Nanobody substitutions against a DUF402 domain-containing protein

Target, a DUF402 domain-containing protein from a Chloroflexota bacterium: MHVAAPRSILFRSVFRGRVIYATPAWLLEEAADHVVIGLVAGSETAQLADGRSVQLERLANGTERLEPTPWHTTHCVWLMPFDVAYAIGHFWNAATGEFLGHYVNLQAPLRRTTLGFDAMDHVLDIVVDADGRWHWKDEDELAEAVRLGIFSADEAIAIRAEGERVVAQLDDLLPTGWETWWPDPTWPTLRLPADWRHVDR

Starting nanobody, numbered sequentially along its chain: EVQLVESGGGLVQTGGSLRLSCTASGSISIFNVMGWYRQVPGTQYELVAGITRDGTAGYEDSVKGRFTISRDNAKNTLYLQMNSLKPEDTGMYYCAGGVFSDRWDSWGQGTQVTVSS

Predicted starting complex, target first:
Amino acid sequence: MHVAAPRSILFRSVFRGRVIYATPAWLLEEAADHVVIGLVAGSETAQLADGRSVQLERLANGTERLEPTPWHTTHCVWLMPFDVAYAIGHFWNAATGEFLGHYVNLQAPLRRTTLGFDAMDHVLDIVVDADGRWHWKDEDELAEAVRLGIFSADEAIAIRAEGERVVAQLDDLLPTGWETWWPDPTWPTLRLPADWRHVDR
Amino acid sequence: EVQLVESGGGLVQTGGSLRLSCTASGSISIFNVMGWYRQVPGTQYELVAGITRDGTAGYEDSVKGRFTISRDNAKNTLYLQMNSLKPEDTGMYYCAGGVFSDRWDSWGQGTQVTVSS
């Protein structure tokens, strides 16, 4: 059955007033305490293209390059509560429908913007595979971010503490109710809006 | 941590062919997506081709029909077959791999491709 497309929004990661990741997304649900957004394969995103260590050095120096990445092969749903420092992602292979796992993105609390939502990425992540086993991702990169002055030592402690709180609650957090979602193939391909780089105060 | 190393670049005349390889230090099956980028120094990176773990491939319009991306999980190698090369294909070619498609987790050092007229 064909379903009319939801409202589209722009989700971004913003560091020191600069956009370091941007994706258009479908606004699937907006509640008082959270939003749910859908990222559909084929959407026009902007992300850092350099190798991971180069990315961090460029962020520290303000020389990062954000490249349009017009090719994506997964669908994702992000559940994003407003008053916490994380988002819960569900990922599927867009071609096969295979569930790939969950991703907990540690991030600054979500901010509403005129185009959608912004949150600073906090580097450290929790990956939960399809079998439910979890591990930290990018621990070395968080340490590197501290060495480079991207985060203070106190900020890194707070970021890890938030991750530890999430790990303690994973069984409660992972069932989001969106596990059977799939985008309608008739929805238009999303593109970045013209002013995607403009950051509100 | 999986390292990626590109090879197979070189000097070739217009209309020629090259096959790039990207060899991983570990299993590439962890990557749900892999891709090839290219750059002429002083310009932006361009995503040339990408491929999912299940073999679904996509291409930038200017290379469609001329380039073929493939991955061999058993050999932990990603390939880019480049046919009908043009001078505008000149650049440094980089291999990338990501656990999830919304970010790259590994990025190689690059291999130079130079297409002469």

All structures and binding effects here are computed from modelled interfaces, not measured.

1. The binder's Thr56, in CDR2, rests against target Ala95. What does leucine in place of Thr56 do?

Prediction: Predicted affinity is much lower, and the starting design remains the parent. No reliable binding pose emerges. A purely hydrocarbon side chain may be a poor replacement for a hydroxyl-bearing one beside this target loop.

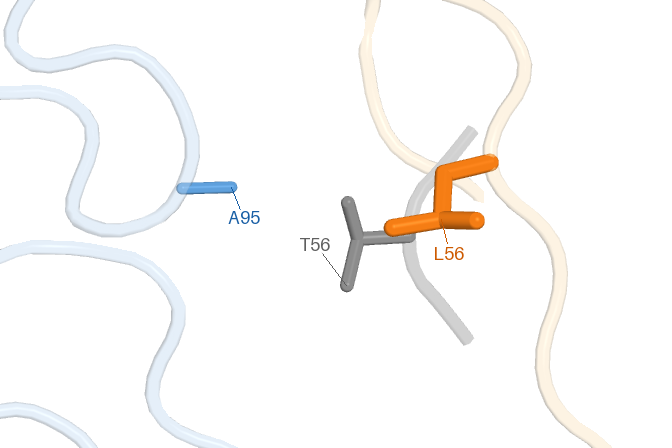
Leucine in place of Thr56 near target Ala95, with the old side chain gray, the new one orange and target residues blue. These views use one predicted model apiece and draw its polar contacts as dashes; the text counts only contacts that most of the models share.

2. In CDR3, the binder's Asp102 lies against target Phe91. How does serine in place of Asp102 fare?

Prediction: The substitution is computed to be unfavorable in this parent and is dropped. The candidate has no dependable pose, and the Phe91 contact alone does not explain why.

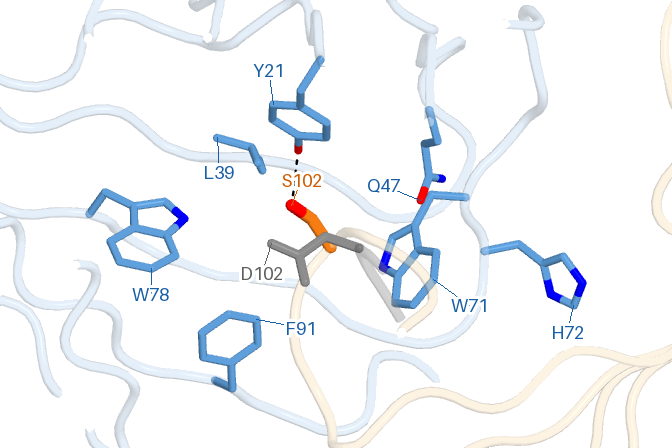
Serine in place of Asp102, with target Tyr21, Trp71, His72 and Phe91.

3. Arg103 of CDR3 forms a salt bridge with target Asp121. What follows from tyrosine in place of Arg103?

Prediction: It is predicted to destabilize the complex, so arginine stays. The binder cannot be placed with confidence. Neutral tyrosine cannot form the salt bridge, which may matter in this parent.

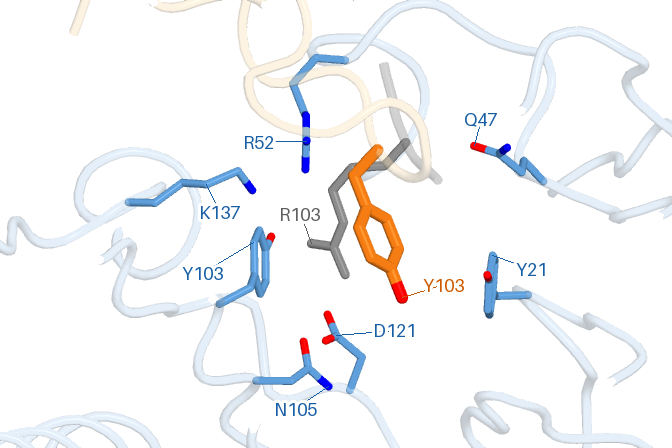
Tyrosine in place of Arg103, with target Tyr21, Asp121 and Lys137.

4. Gly50 and Ile51 of CDR2 only graze target Trp71. What happens with arginine in place of Gly50 and valine in place of Ile51?

Prediction: The pair is computed to be strongly unfavorable and is discarded. No trustworthy pose results. Arginine may crowd a spot where glycine takes little room, but the two effects cannot be separated.

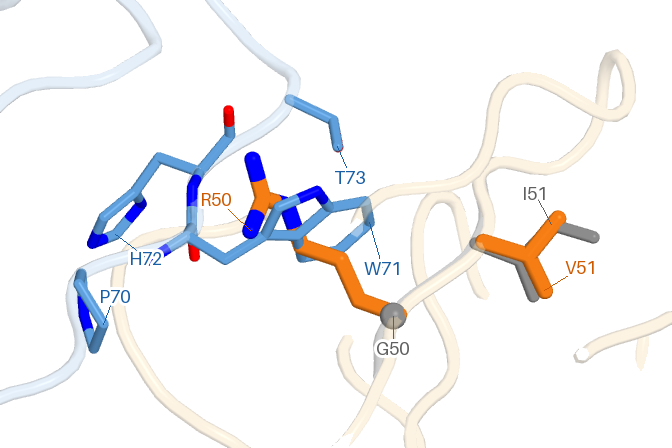
Arginine in place of Gly50 and valine in place of Ile51, overlaid on the parent's pose beside target Pro70 to Thr73.

5. Ser101 of CDR3 hydrogen-bonds to target His72 and Thr74. Does threonine in place of Ser101 change anything?

Prediction: Predicted affinity is about the same, and the parent stands. Thr101 lacks those bonds and lies against target Phe91 and Tyr103 instead, so nonpolar contact may offset the lost polar contact.

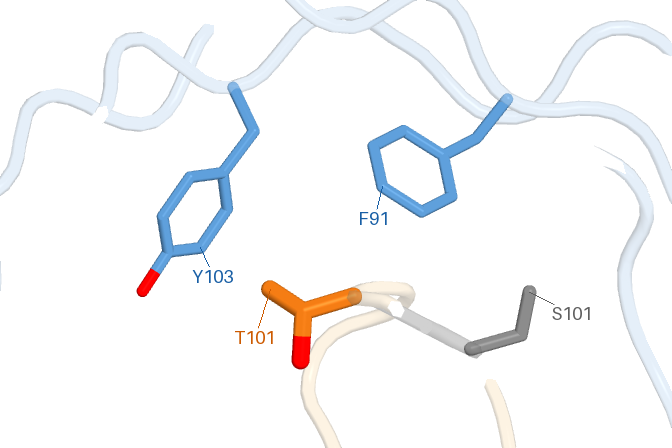
Threonine in place of Ser101, with target Phe91 and Tyr103.

6. Asp54 of CDR2 makes faint contact with target Asn93 and Thr96. How does valine in place of Asp54 compare?

Prediction: Predicted affinity is lower, and aspartate is retained. The candidate's pose is uncertain. Valine's side chain cannot hydrogen-bond and probably suits these polar neighbors less well.

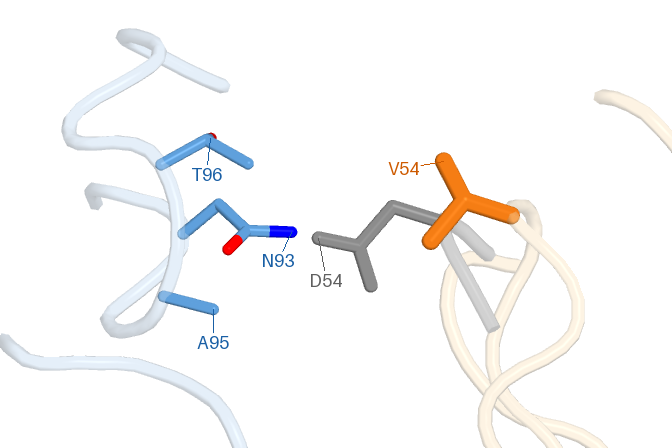
Valine in place of Asp54, with target Asn93, Ala95 and Thr96.

7. The binder's Thr56 still sits against target Ala95. What about serine in place of Thr56?

Prediction: The substitution is computed to be roughly neutral and is not adopted. Ser56 just brushes target Asn93 and Thr96. Keeping a hydroxyl may matter more here than keeping threonine's methyl group.

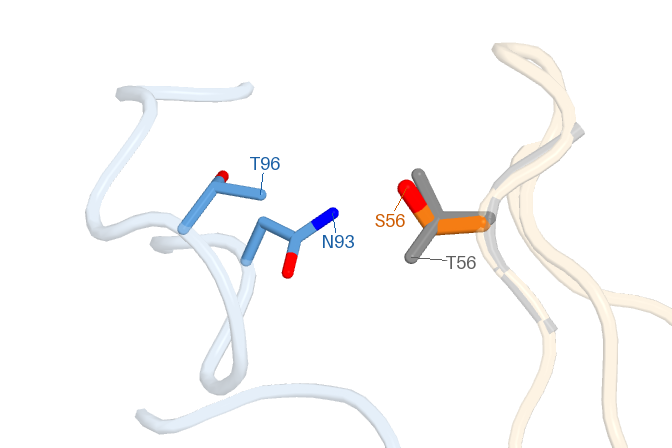
Serine in place of Thr56, with target Asn93 and Thr96.

8. Gly58 of CDR2 has no consistent contact with the target. What is the effect of glutamate in place of Gly58?

Prediction: It is predicted to stabilize the complex, and this candidate becomes the parent. Glu58 reaches target Thr73, which glycine could not. Binder Thr52 trades its Thr73 contact for a hydrogen bond to target Asn93, while binder Val99 meets target Tyr103. The gain may come from both the added contact and this resettling.

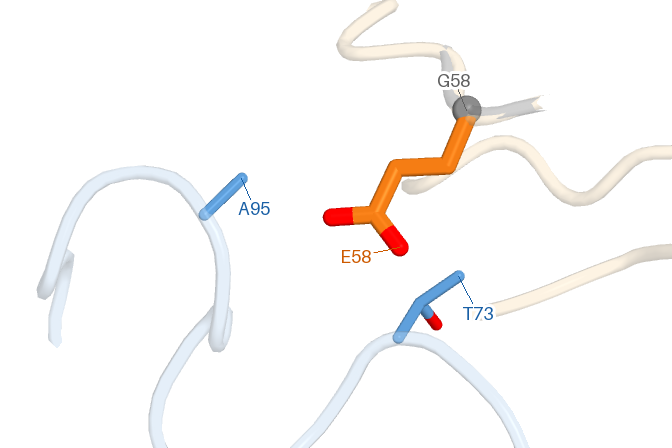
Glutamate in place of Gly58, with target Thr73 and Ala95.

9. Thr52 of CDR2 hydrogen-bonds to target Asn93, and Phe100 of CDR3 nestles against target Phe91 and Leu100 to Tyr103. What comes of leucine in place of Thr52 with tyrosine in place of Phe100?

Prediction: Predicted affinity is much higher, and both substitutions enter the parent. Leu52 spans target Thr73 and Asn93, and Tyr100 stays against target Phe91, Leu100 and Tyr103. Binder Thr56 now bonds to Asn93, while binder Trp104 and Asp105 gain backbone hydrogen bonds to target Gln55 and Arg52, respectively, although some bonds elsewhere disappear. Both loops may be better seated, but neither substitution can take the credit alone.

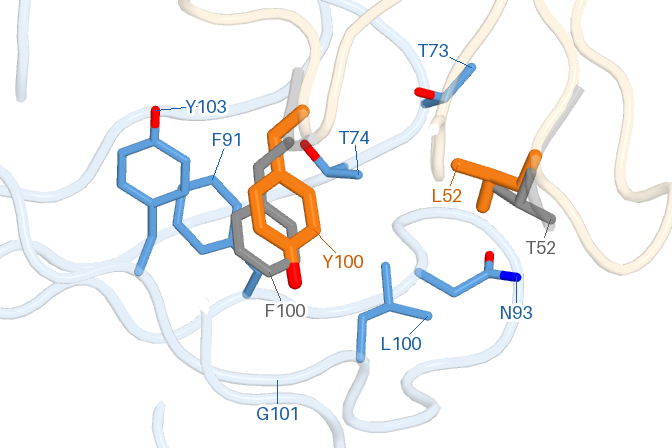
Leucine in place of Thr52 and tyrosine in place of Phe100, with target Thr73, Phe91, Asn93, Leu100 and Tyr103.

10. Binder Tyr100 contacts target Phe91, Leu100 and Tyr103, and binder Asp102 now touches target Trp71. How do serine in place of Tyr100 and asparagine in place of Asp102 fare together?

Prediction: The combination is computed to be unfavorable and is set aside. Ser100 keeps only the Tyr103 contact, while Asn102 hydrogen-bonds to target Tyr21 and touches target Leu39. Losing the ring's nonpolar surface plausibly outweighs these additions, though its effect is not isolated.

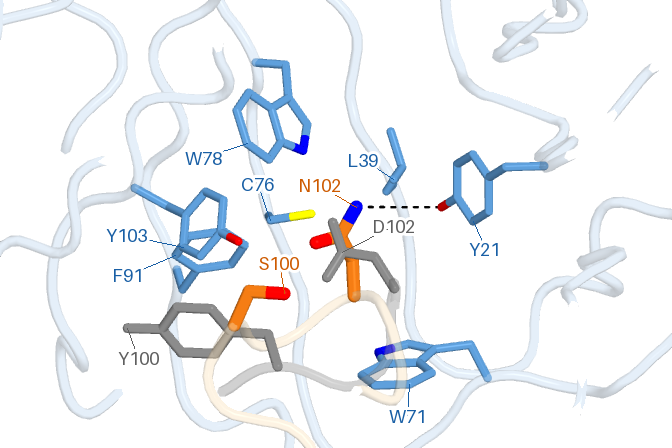
Serine in place of Tyr100 and asparagine in place of Asp102, with target Tyr21, Leu39, Trp71, Phe91 and Tyr103.

11. Val99 of CDR3 fits against target Tyr103, Val127 and Lys137. What does isoleucine in place of Val99 do?

Prediction: It is predicted to destabilize the complex greatly, so valine stays. Ile99 touches only Lys137, and the backbone bonds from binder Trp104 and Asp105 to target Gln55 and Arg52 vanish. The site seems tight enough that an extra carbon displaces the loop.

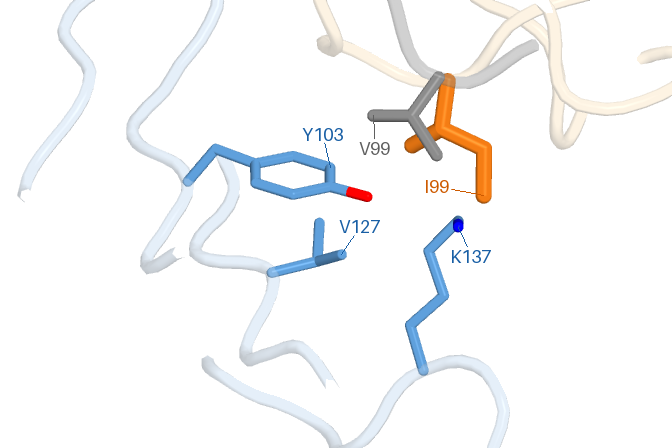
Isoleucine in place of Val99, with target Tyr103, Val127 and Lys137.

12. The binder's Glu58 lies along target His72 and Thr73 and hydrogen-bonds to the Thr73 backbone. How does serine in place of Glu58 compare?

Prediction: Predicted affinity is essentially unchanged, and the parent keeps glutamate. Ser58 hydrogen-bonds to His72 instead. This suggests that a polar side chain reaching the target loop is enough, with no need for negative charge.

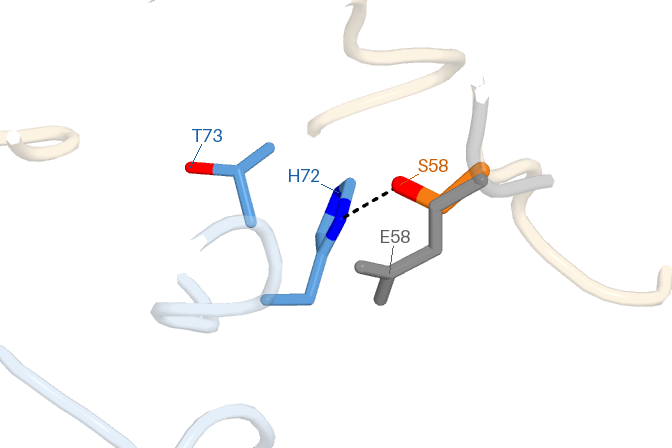
Serine in place of Glu58, with target His72 and Thr73.

13. In the current parent, Asp102 leans on target Trp71. What does serine in place of Asp102 do in this setting?

Prediction: It is computed to be favorable, giving a new parent. Ser102 sits against target His72 and bonds to its backbone, while its own backbone bonds to target Gln47. The same substitution was computed to be unfavorable in the starting design, so the intervening changes probably position CDR3 where a small hydroxyl side chain is useful.

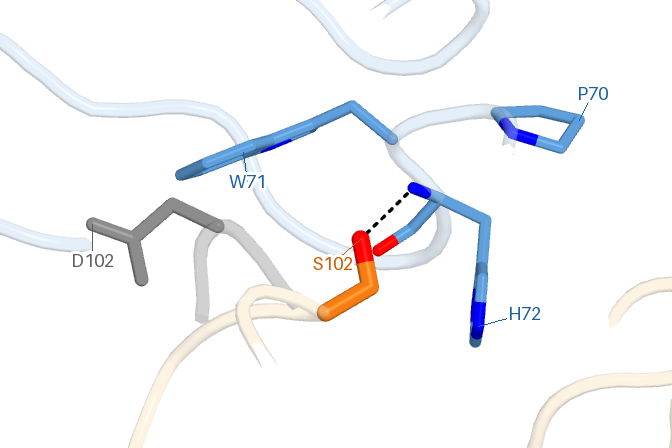
Serine in place of Asp102, with target Pro70, Trp71 and His72.

14. In CDR2, Gly50 skims target His72 and Thr73, and Thr56 hydrogen-bonds to target Asn93. What results from serine in place of Gly50 and isoleucine in place of Thr56?

Prediction: Predicted affinity is far lower, and neither is kept. Both new residues make only marginal contact. Binder residues 54 and 56 lose their bonds to Asn93, and binder Glu58 loses its bond to Thr73. An aliphatic residue at 56, added bulk at 50, or both may unsettle CDR2.

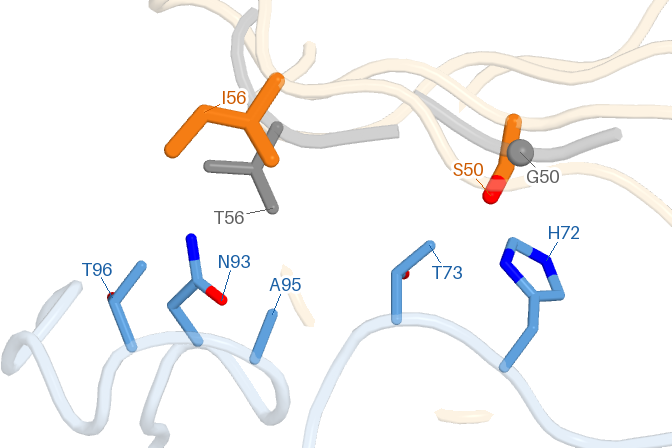
Serine in place of Gly50 and isoleucine in place of Thr56, with target His72, Thr73, Asn93 and Thr96.

15. Asn32 of CDR1 lightly touches target Leu100. Binder Tyr100 lies against target Phe91, Leu100 to Tyr103 and Val127, and hydrogen-bonds to the target's Val128 backbone. What happens with phenylalanine in place of both Asn32 and Tyr100?

Prediction: The pair is predicted to destabilize the complex substantially, and the parent stands. Phe32 contacts target Thr73, Thr74, Asn93 and Leu100. Phe100 keeps the ring contacts but lacks the Val128 bond. The pose shifts, and binder Glu1 leaves target Gly51 and Arg52. Either the bulk at 32 or the missing hydroxyl could be responsible.

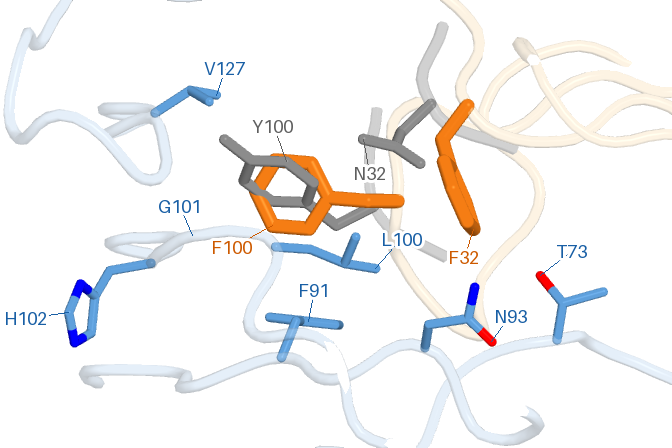
Phenylalanine in place of both Asn32 and Tyr100, with target Thr73, Phe91, Asn93, Leu100 and Val127.

16. Binder Asn32 again grazes target Leu100, and binder Tyr100 retains its ring contacts and Val128 bond. What about alanine in place of Asn32 with methionine in place of Tyr100?

Prediction: Predicted affinity is lower, so the parent is unchanged. Ala32 makes no steady contact, and Met100 touches only target Phe91 and Tyr103. Binder Ser102 also loses target His72. Flexible methionine probably fills the site less well than tyrosine, though alanine may contribute.

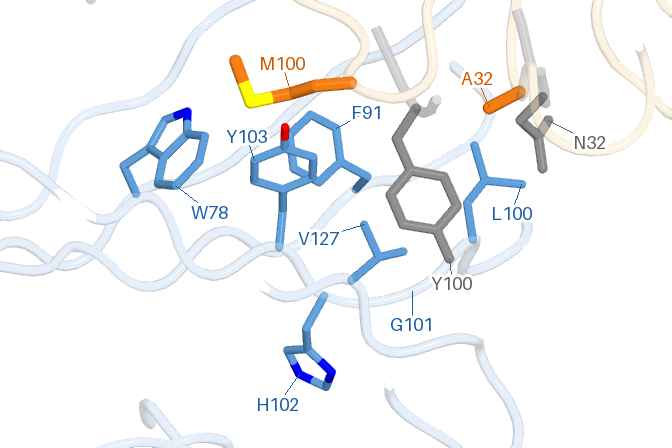
Alanine in place of Asn32 and methionine in place of Tyr100, with target Phe91, Leu100, Tyr103 and Val127.

17. The parent's Thr56 hydrogen-bonds to target Asn93. How does tyrosine in place of Thr56 fare?

Prediction: The computed effect is about neutral, and threonine remains. Tyr56 rests against target Thr73 and Ala95, perhaps making up for the lost bond. Size alone therefore seems not to be the limit here.

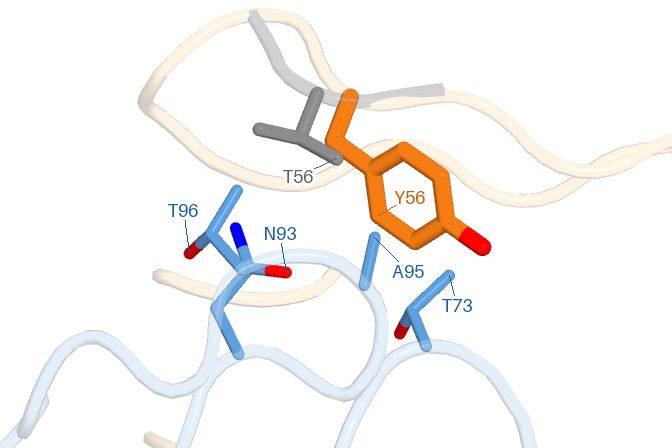
Tyrosine in place of Thr56, with target Thr73, Asn93, Ala95 and Thr96.

The best design is candidate 13, carrying Leu52, Glu58, Tyr100 and Ser102. Its modelled interface is confident, and its predicted affinity is much higher than the starting design's.

Final sequence: EVQLVESGGGLVQTGGSLRLSCTASGSISIFNVMGWYRQVPGTQYELVAGILRDGTAEYEDSVKGRFTISRDNAKNTLYLQMNSLKPEDTGMYYCAGGVYSSRWDSWGQGTQVTVSS

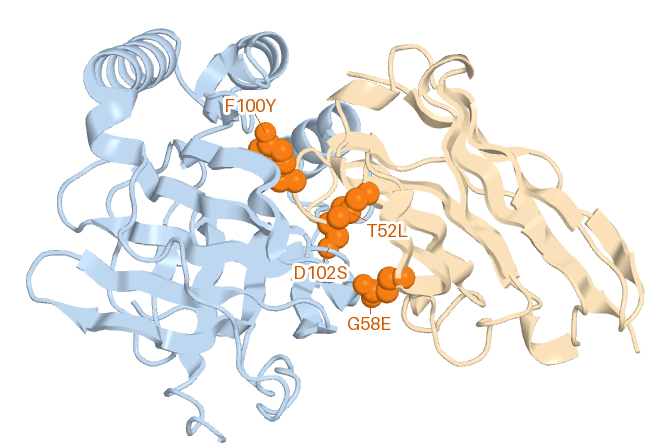
The final complex, with the target pale blue, the binder pale orange and side chains that differ from the start as orange spheres.

For this target, the predictions favor a closely fitted CDR3. They prefer valine at binder position 99, against target Tyr103 and Val127, and tyrosine at 100, lying by target Phe91 and Leu100 and bonding to the Val128 backbone. Serine at 102 suits target His72, but is favored only in the later parent. Binder Asp105 adds a salt bridge to target Lys137, and framework Tyr37, Tyr45, Leu47 and Trp107 provide supporting contacts, all untested by substitution.

In CDR2, the predictions favor leucine at 52, tested only alongside Tyr100, with aspartate at 54 and a hydroxyl-bearing residue at 56 near target Asn93. Position 58 takes glutamate or serine beside target His72 and Thr73.

They disfavor isoleucine at 99, valine at 54, leucine at 56 and, in the starting design, tyrosine at 103. Replacing binder Gly50, Asn32 or Tyr100 is also computed to be unfavorable, though that evidence comes only from paired substitutions.